# Substitutions in a nanobody against an EthD domain-containing protein

The target was a bacterial EthD domain-containing protein.

Target sequence: MDVRDFVDYYENKHVPFICSLAPVPAVYKRSYLKRGDALNMEDAAIGFDVVTETVFPDRAALQAWLGKIFAPGTRERVFADEEKFLDRSRYWAYVVEERVTSESCR

Starting nanobody, numbered sequentially along the chain: QLQLVESGGGLVQAGGSMRLSCAASGSIIDYYVGWHRQAPGKQRELVAAILDELPSYLDSVKGRFTISRDNTKNTVYLQMNSLKVEDTAVYYCARSLIGRMEFDYWGQGTQVTVSS

Co-folded model of the target and the binder:
């Protein structure tokens, strides 16, 4: 699957499907790598094309969302949809803690 | 290594009840834990799962099955009521890391047979 078809599927098929299963997280965004851009510190060995971020107010909200997305029956549908466009050997997921610099930084 | 051991299976008449237990050798608090079943000649299917205190169910068992956990005993239960012949299967307990939602530790299975 080329990158354009991958982006098209993710945005126009997968995202709407996920949003039909559970309330949309406060943030649900995809950041696609613009390979070859002159501003990049390019590394051809980077094996992913997108970073997907979901943001929740707390751990319980994250757990509730995951419980809906991956409920029995629904889980199998989500996995089947992912197989259409994702390479599971290049799939990583992390819970993270975000730090954001304020405007008052000096 | 984490071990999961199921118990409580057996023979029961249709309309009856049965409670399965899944004892874990370590903490399962932060894990997605599910009961799967596999009938002869069929694919294994997830029927009930619990994440933290949030249970979820396959539509065909909703209202009849209840999954619960006792974190002090590292044990997950499946209460099965109003059993039907089609519930006959080997039932497996399994654990997943939340981020991958792929079950990585499985019990040995326990047979549930529902007779008419």
């Amino acid at each position: 699957m080329d990158v354009r078809d991958f982006v098209d599927y993710y945005e126009n098929k997968h995202v709407p499907f996920i949003c039909s299963l559970a309330p949309v997280p406060a943030v649900y965004k995809r950041s696609y790598l613009k390979r070859g851009d002159a501003l990049n510190m390019e590394d051809a060995a980077i094996g992913f094309d997108v970073v997907t971020e979901t943001v929740f107010p707390d751990r319980a909200a994250l757990q509730a969302w995951l419980g809906k997305i991956f409920a029995p029956g629904t889980r199998e549908r989500v996995f089947a949809d992912e197989e259409k466009f994702l390479d599971r050997s290049r799939y990583w997921a992390y819970v993270v803690e975000e730090r954001v610099t304020s405007e008052s930084c000096r | 290594q984490l071990q999961l051991v199921e118990s409580g299976g057996g023979l029961v008449q249709a309309g009856g009840s049965m409670r399965l237990s899944c004892a874990a050798s370590g903490s399962i608090i932060d894990y997605y834990v599910g009961w799967h079943r596999q009938a002869p000649g069929k694919q294994r299917e997830l029927v009930a799962a619990i994440l933290d205190e949030l249970p979820s169910y396959l539509d065909s068992v909703k209202g009849r099955f209840t999954i619960s956990r006792d974190n002090t005993k590292n044990t997950v239960y499946l209460q099965m009521n109003s059993l039907k012949v089609e519930d006959t299967a080997v039932y497996y307990c399994a654990r997943s890391l939340i981020g991958r939602m792929e079950f990585d530790y499985w019990g040995q299975g326990t047979q549930v047979t529902v007779s008419s």

Every structure and binding outcome below is a computed prediction rather than a measurement.

## Mutant 1: Phe103Asp

With Phe103Asp in CDR3, the nanobody was predicted to bind more tightly than the starting design, the first baseline. Phe103 had rested against target Arg75, whereas the aspartate formed a salt bridge with it. Binder Leu46 also reached Arg75, while binder Met101 lost its backbone hydrogen bond to that arginine and binder Glu102 left target Phe79. A small polar group probably suited this charged neighbourhood better than an aromatic ring. This mutant became the baseline.

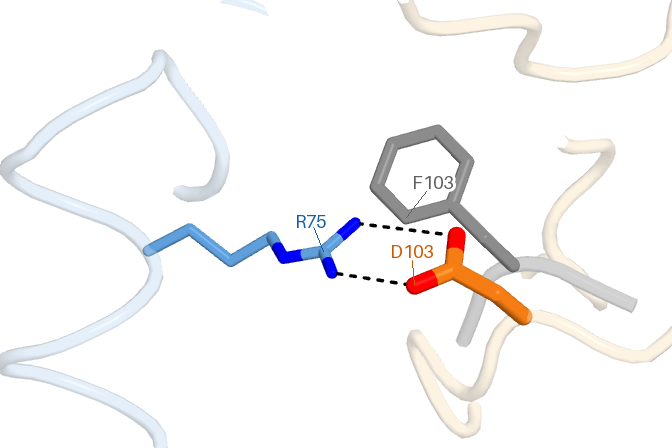
Phe103Asp beside target Arg75, with the old side chain in gray, the new one in orange and the target in blue. Throughout, dashed lines are the polar contacts of just the one model drawn; a bond that most other predictions lack is treated as absent in the text.

## Mutant 2: Tyr32Trp, Asp52Asn, Arg100Trp

Predicted binding after Tyr32Trp, Asp52Asn and Arg100Trp was worse than that of the baseline, which was kept. In CDR1, Tyr32 had packed against target Phe70 and hydrogen-bonded to its backbone; the bulkier tryptophan lay on target Leu66 and Gly67 instead. In CDR2, Asn52 only grazed target Gln63, and Ser56 left target Ala71. In CDR3, Trp100 lost the hydrogen bonds to target Arg88 and Tyr91. Any of these losses could have contributed.

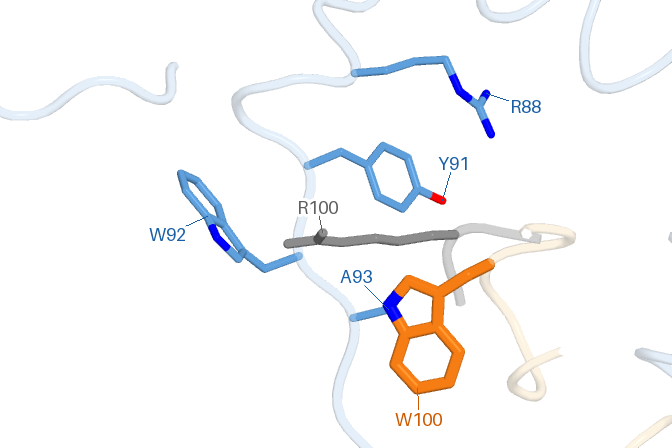
Arg100Trp with target Arg88, Tyr91, Trp92 and Ala93.

## Mutant 3: Leu51Tyr

In modelled binding, the Leu51Tyr mutant was severely impaired, and it was dropped. The CDR2 leucine had fitted against Gln63 and Leu66 on a target helix. Tyrosine stayed on Gln63 and added a hydrogen bond to it, but lost Leu66. The new polar bond apparently could not replace a well-fitted hydrophobic contact.

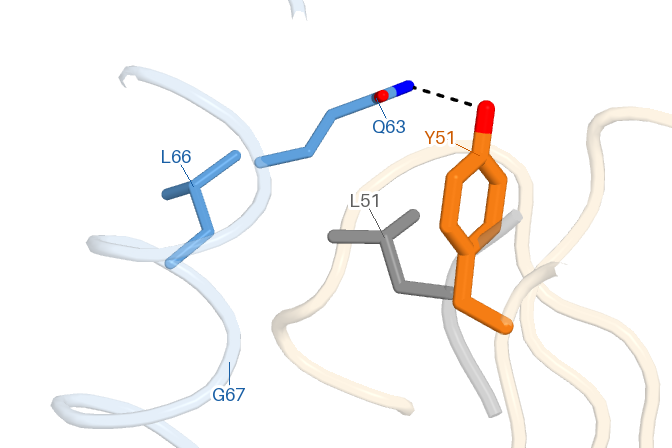
Leu51Tyr with target Gln63, Leu66 and Gly67.

## Mutant 4: Met101Tyr

Met101Tyr seemed not to matter for predicted binding and was not adopted. The CDR3 methionine had lain against target Phe70 and Arg75. Tyrosine instead met target Phe79, Glu82, Arg88 and Tyr91, hydrogen-bonding to Glu82, while binder Arg100 lost its bond to the Tyr91 backbone. The gains and losses may have cancelled.

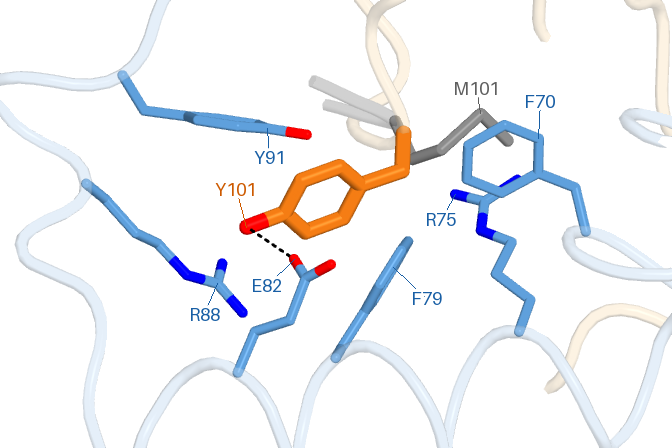
Met101Tyr with target Phe70, Arg75, Phe79, Glu82, Arg88 and Tyr91.

## Mutant 5: Leu54Trp, Tyr57Val, Leu97Asp

Together, Leu54Trp, Tyr57Val and Leu97Asp improved computed binding, and this mutant became the baseline. In CDR2, Trp54 covered target Gln63 and Ala64 as leucine had, and position 57 still only brushed target Pro72. Position 97 in CDR3 had no lasting contact before or after. The contacts therefore did not explain the gain.

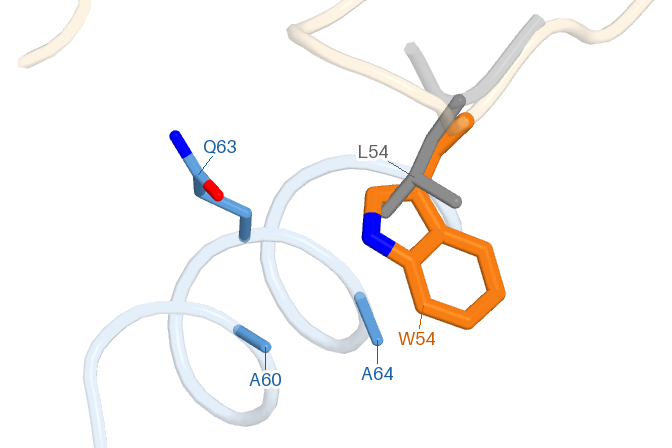
Leu54Trp with target Ala60, Gln63 and Ala64.

## Mutant 6: Val57Tyr

Val57Tyr weakened predicted affinity, so valine stayed. This reversal isolated one substitution from mutant 5 and suggested that valine had contributed to that gain. Both side chains merely skimmed target Pro72, so any advantage was probably indirect, perhaps through the shape of CDR2.

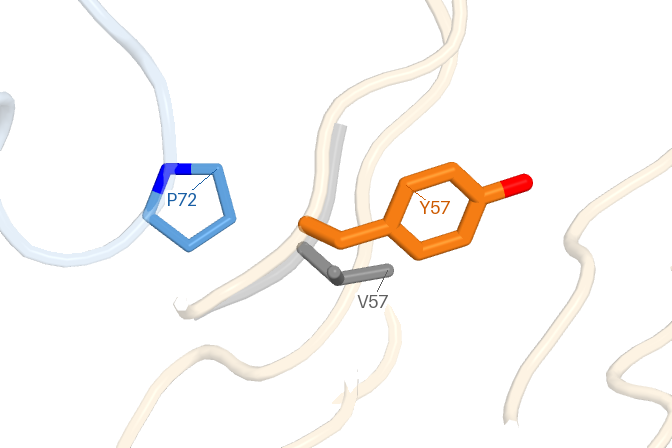
Val57Tyr beside target Pro72.

## Mutant 7: Trp54Val, Met101Gly, Asp103Phe

With Trp54Val, Met101Gly and Asp103Phe, the nanobody was predicted to bind more loosely, and the baseline stood. Val54 lost hold of target Gln63 and Ala64. Gly101 made a backbone hydrogen bond to target Arg75 but had no side chain to cover target Phe79, and Phe103 traded the Arg75 salt bridge for packing. Binder Arg100 paired with target Glu82 but also approached the like-charged target Arg88. No single cause could be separated out.

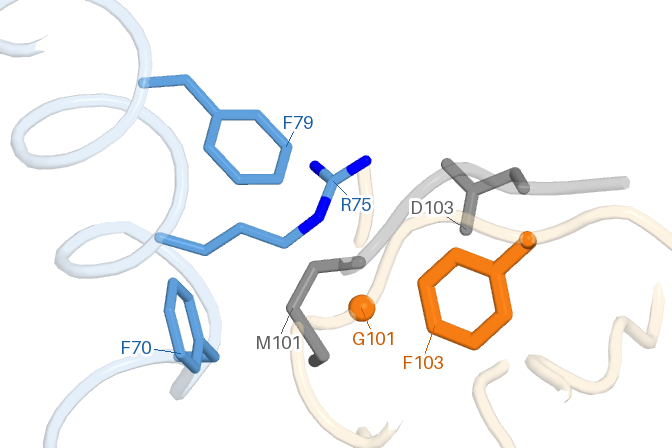
Met101Gly and Asp103Phe with target Phe70, Arg75 and Phe79.

## Mutant 8: Trp54Val, Gly99Leu, Asp103Phe

After Trp54Val, Gly99Leu and Asp103Phe, modelled binding was worse than the baseline's, and none was kept. Gly99 in CDR3 had hardly met target Tyr91, whereas leucine reached target Ala93, Tyr94 and Val95. Binder Glu102 also gained packing against target Phe79 and Arg88.

Against this, position 54 lost its contacts and position 103 its salt bridge. Binder Tyr32, Asp52 and Met101 stopped packing against target Phe70, Gln63 and Phe79, respectively. The newly covered surface apparently did not repay these losses.

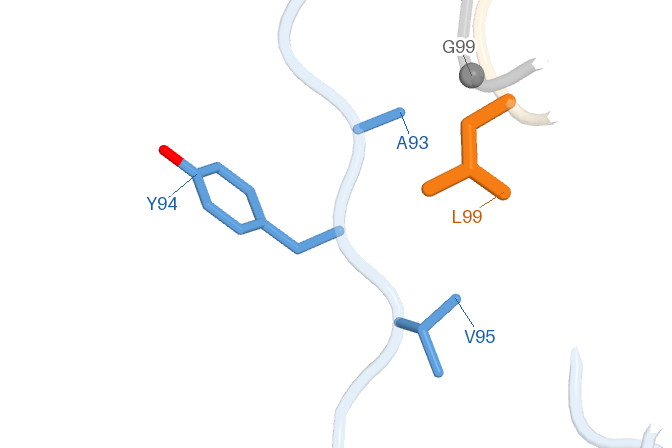
Gly99Leu with target Ala93, Tyr94 and Val95.

## Mutant 9: Ile98Phe

In predicted binding, the Ile98Phe mutant was essentially unchanged, and isoleucine was retained. Either side chain at this CDR3 position leaned on target Leu66. Both are hydrophobic, and the larger ring found no further partner, which may be why it added nothing.

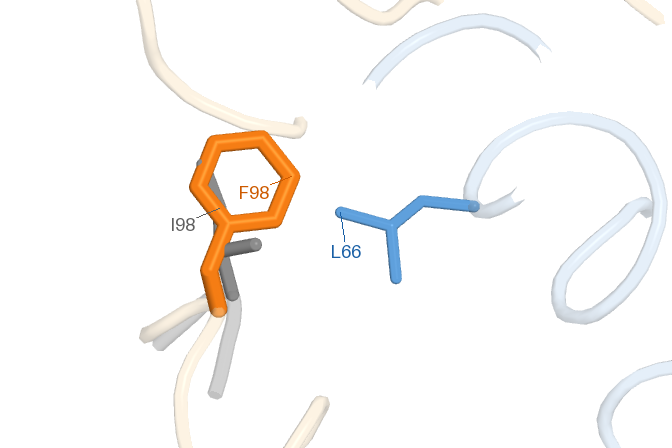
Ile98Phe beside target Leu66.

## Mutant 10: Trp54Phe, Leu58Asp, Arg100Gly

Trp54Phe, Leu58Asp and Arg100Gly seemed to hurt predicted binding greatly and were discarded. In the baseline, Trp54 lay on target Gln63 and Ala64, Leu58 of CDR2 sat against target Pro72, and Arg100 made only glancing contacts. The mutant could not be placed reliably on the target, so its contacts were unknown. A charge facing the nonpolar proline ring was a plausible cause, though not an isolated one.

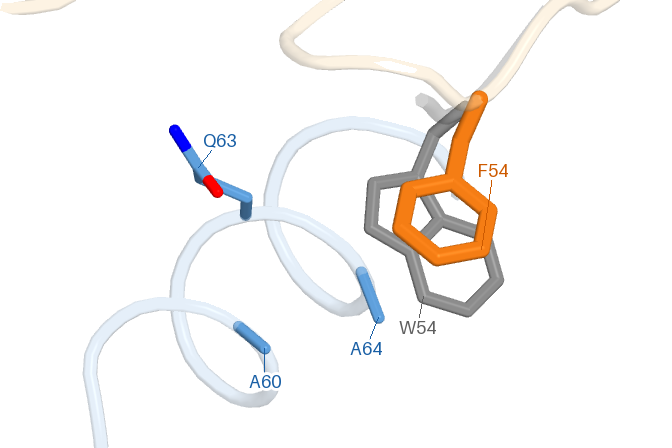
Trp54Phe, laid onto the earlier design's pose, with target Ala60, Gln63 and Ala64.

## Mutant 11: Tyr32Glu, Leu51Ile, Glu102His

Together, Tyr32Glu, Leu51Ile and Glu102His sharply impaired computed binding, leaving the baseline in place. Glu32 formed a salt bridge with target Arg75 but gave up tyrosine's packing and hydrogen bond with target Phe70. Ile51 kept target Leu66 and lost Gln63, while position 102 in CDR3 had no stable contact either way.

Binder Asp52 gained a hydrogen bond to target Gln63, and binder Trp54 reached target Gly67. These additions seemingly counted for less than the original fit at positions 32 and 51.

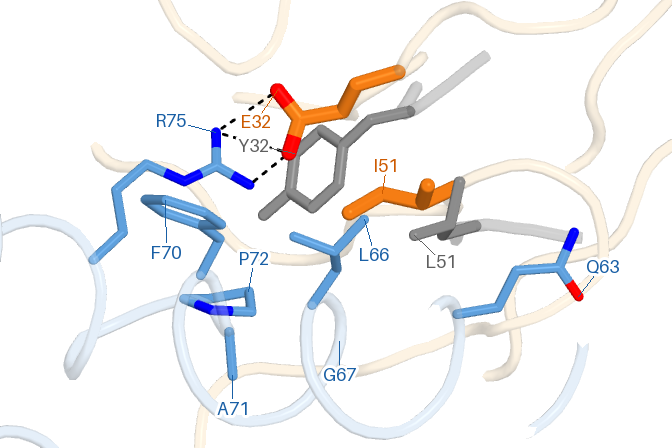
Tyr32Glu and Leu51Ile with target residues including Gln63, Leu66, Phe70 and Arg75.

## Mutant 12: Tyr32Pro

Tyr32Pro lowered predicted affinity and was not kept. Tyrosine had packed against target Phe70 and Arg75 and hydrogen-bonded to the Phe70 backbone, whereas proline made no lasting contact. This single substitution supported a role for the ring and its hydroxyl, although proline might also have distorted CDR1.

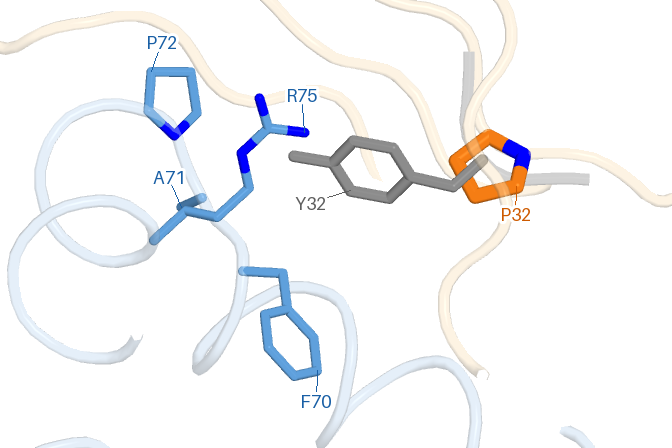
Tyr32Pro with target Phe70, Ala71, Pro72 and Arg75.

## Mutant 13: Leu58Met

With Leu58Met, the nanobody was predicted to bind far more loosely, so leucine stayed. Leu58 had rested on Pro72 in a target loop, and the mutant had no dependable pose from which to read new contacts. Methionine is also hydrophobic, but it is unbranched and more flexible, suggesting that leucine's shape mattered here.

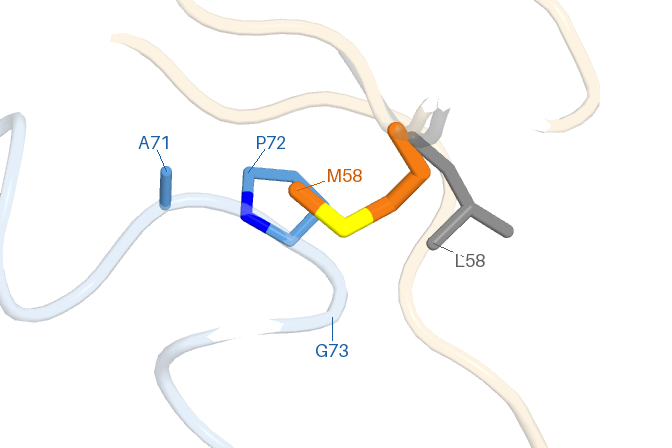
Leu58Met, laid onto the earlier design's pose, with target Ala71, Pro72 and Gly73.

## Mutant 14: Asp52Gly, Trp54Asn, Val57Tyr

Predicted binding after Asp52Gly, Trp54Asn and Val57Tyr was better than the baseline's, and all three CDR2 substitutions were carried forward. Gly52 only grazed target Gln63, where aspartate had packed. Asn54 kept target Ala64 but not Gln63, and Tyr57 remained at the fringe of target Pro72.

Reduced contact did not explain the gain, though glycine and asparagine both tolerate unusual backbone angles and might have relaxed the loop. Since Val57Tyr alone had been unfavourable, the benefit probably came from position 52, position 54 or the combination.

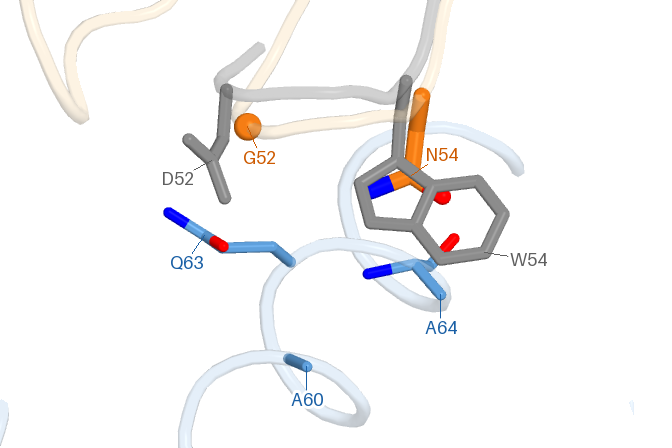
Trp54Asn and Asp52Gly with target Ala60, Gln63 and Ala64.

## Mutant 15: Asp30Glu, Tyr32Phe, Leu51Pro

In modelled binding, the mutant carrying Asp30Glu, Tyr32Phe and Leu51Pro was greatly impaired, and it was set aside. Glu30 in CDR1 preserved the salt bridge to target Arg59. Phe32, lacking the hydroxyl, left target Phe70 and Arg75 for Leu66 and Gly67, and Pro51 exchanged target Gln63 and Leu66 for Gly67. Binder Asn54 and Ser56 also lost target Ala64 and Ala71, respectively. Positions 32 and 51 were thus the likelier causes.

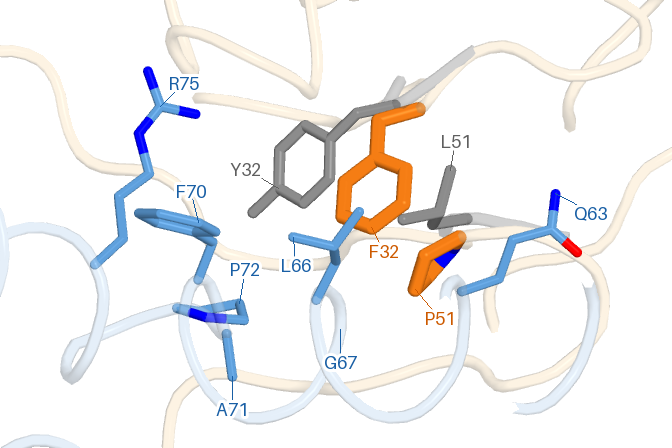
Tyr32Phe and Leu51Pro with target residues including Gln63, Leu66, Gly67, Phe70 and Arg75.

## Mutant 16: Asp103Asn

Asp103Asn appeared to make little difference to predicted binding, and aspartate was retained. The salt bridge to target Arg75 disappeared, and asparagine found no steady partner. The gain in mutant 1 may therefore have owed more to replacing phenylalanine with a small polar residue than to pairing charges.

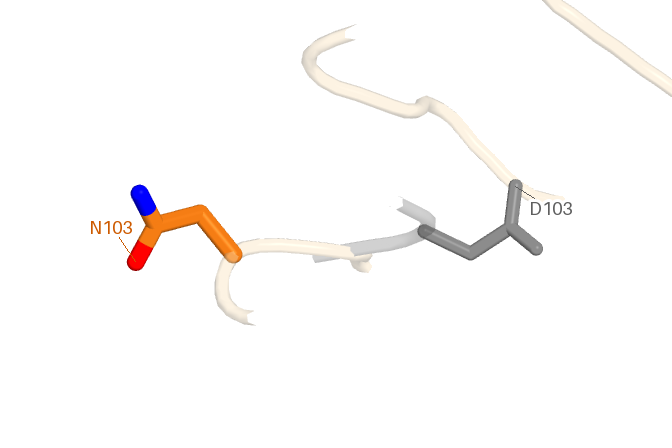
Asp103Asn, with the old binder laid onto the new pose and no target residue near enough to draw.

## Mutant 17: Asn54Val, Met101Gly, Asp103Phe

Together, Asn54Val, Met101Gly and Asp103Phe impaired computed binding and were not adopted. Val54 touched target Gln63 as well as Ala64. Gly101 kept the backbone hydrogen bond to target Arg75 but lost methionine's packing against target Phe70 and Phe79. Phe103 lay against Arg75 in place of the salt bridge, and binder Leu46 lost that arginine. The result echoed mutant 7, again without isolating a cause.

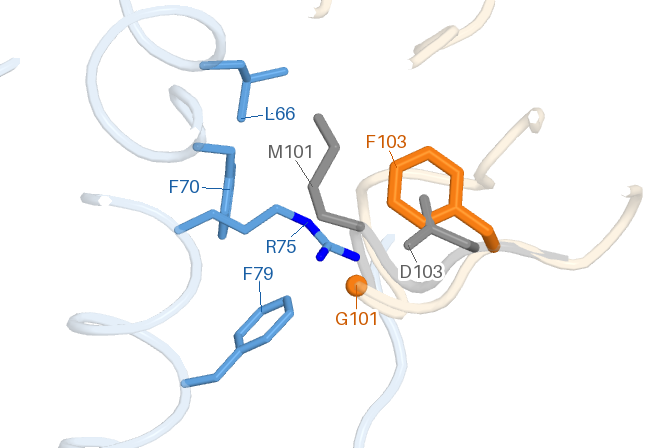
Met101Gly and Asp103Phe with target Leu66, Phe70, Arg75 and Phe79.

## Mutant 18: Ala49Val, Leu51Met, Leu58Tyr

Ala49Val, Leu51Met and Leu58Tyr greatly weakened predicted affinity, and the baseline stood. In CDR2, Ala49 and Leu58 had both touched target Pro72, while Leu51 lay on target Gln63 and Leu66. No reliable arrangement emerged for the mutant. Larger side chains may have crowded the proline, but the change at position 51 could also have been responsible.

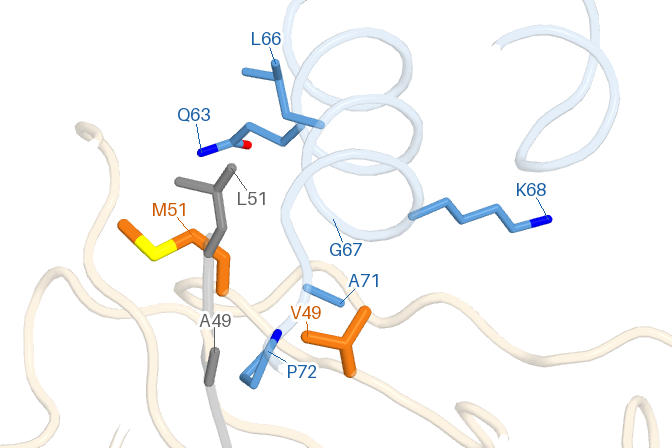
Leu51Met and Ala49Val with target residues including Gln63, Leu66 and Pro72.

## Mutant 19: Arg100Gln

With Arg100Gln, the nanobody was predicted to bind much like the baseline, which was kept. Arginine had only skirted target Phe79, Arg88 and Tyr91, and glutamine brushed Arg88 alone. The positive charge at this CDR3 position appeared dispensable.

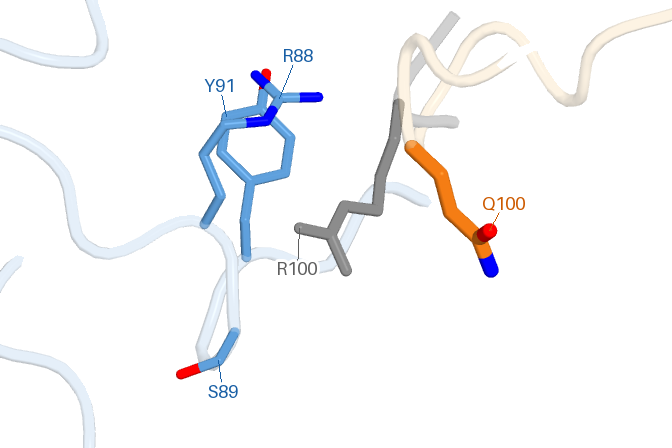
Arg100Gln with target Arg88, Ser89 and Tyr91.

## The final design and what the target favours

The best design was mutant 14, which had a confidently modelled interface and was predicted to bind far better than the start. It differed from the start by Asp52Gly, Leu54Asn, Leu97Asp and Phe103Asp.

Final sequence: QLQLVESGGGLVQAGGSMRLSCAASGSIIDYYVGWHRQAPGKQRELVAAILGENPSYLDSVKGRFTISRDNTKNTVYLQMNSLKVEDTAVYYCARSDIGRMEDDYWGQGTQVTVSS

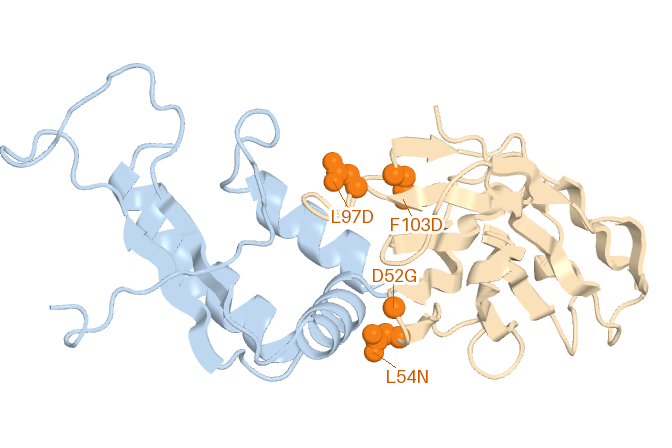
The whole final complex, with the target in pale blue, the binder in pale orange and side chains that differ from the start as orange spheres.

The predictions favoured keeping three binder side chains: Leu58 against target Pro72, Leu51 against target Gln63 and Leu66, and Tyr32 against target Phe70 and Arg75, with its hydrogen bond to the Phe70 backbone. Every mutant that altered one of them fared worse, even the conservative Leu58Met.

Around this core, they favoured a small polar residue, aspartate or asparagine, at binder position 103. Methionine or tyrosine served at position 101 near target Phe79, and Gly52 with Asn54 suited CDR2. Binder Asp30 and Glu102 formed salt bridges with target Arg59 and Arg88 in the final model, though neither was tested alone.

The predictions disfavoured phenylalanine at binder position 103, combinations that stripped the side chain from position 101, and new polar bonds gained at the expense of the leucine and tyrosine packing.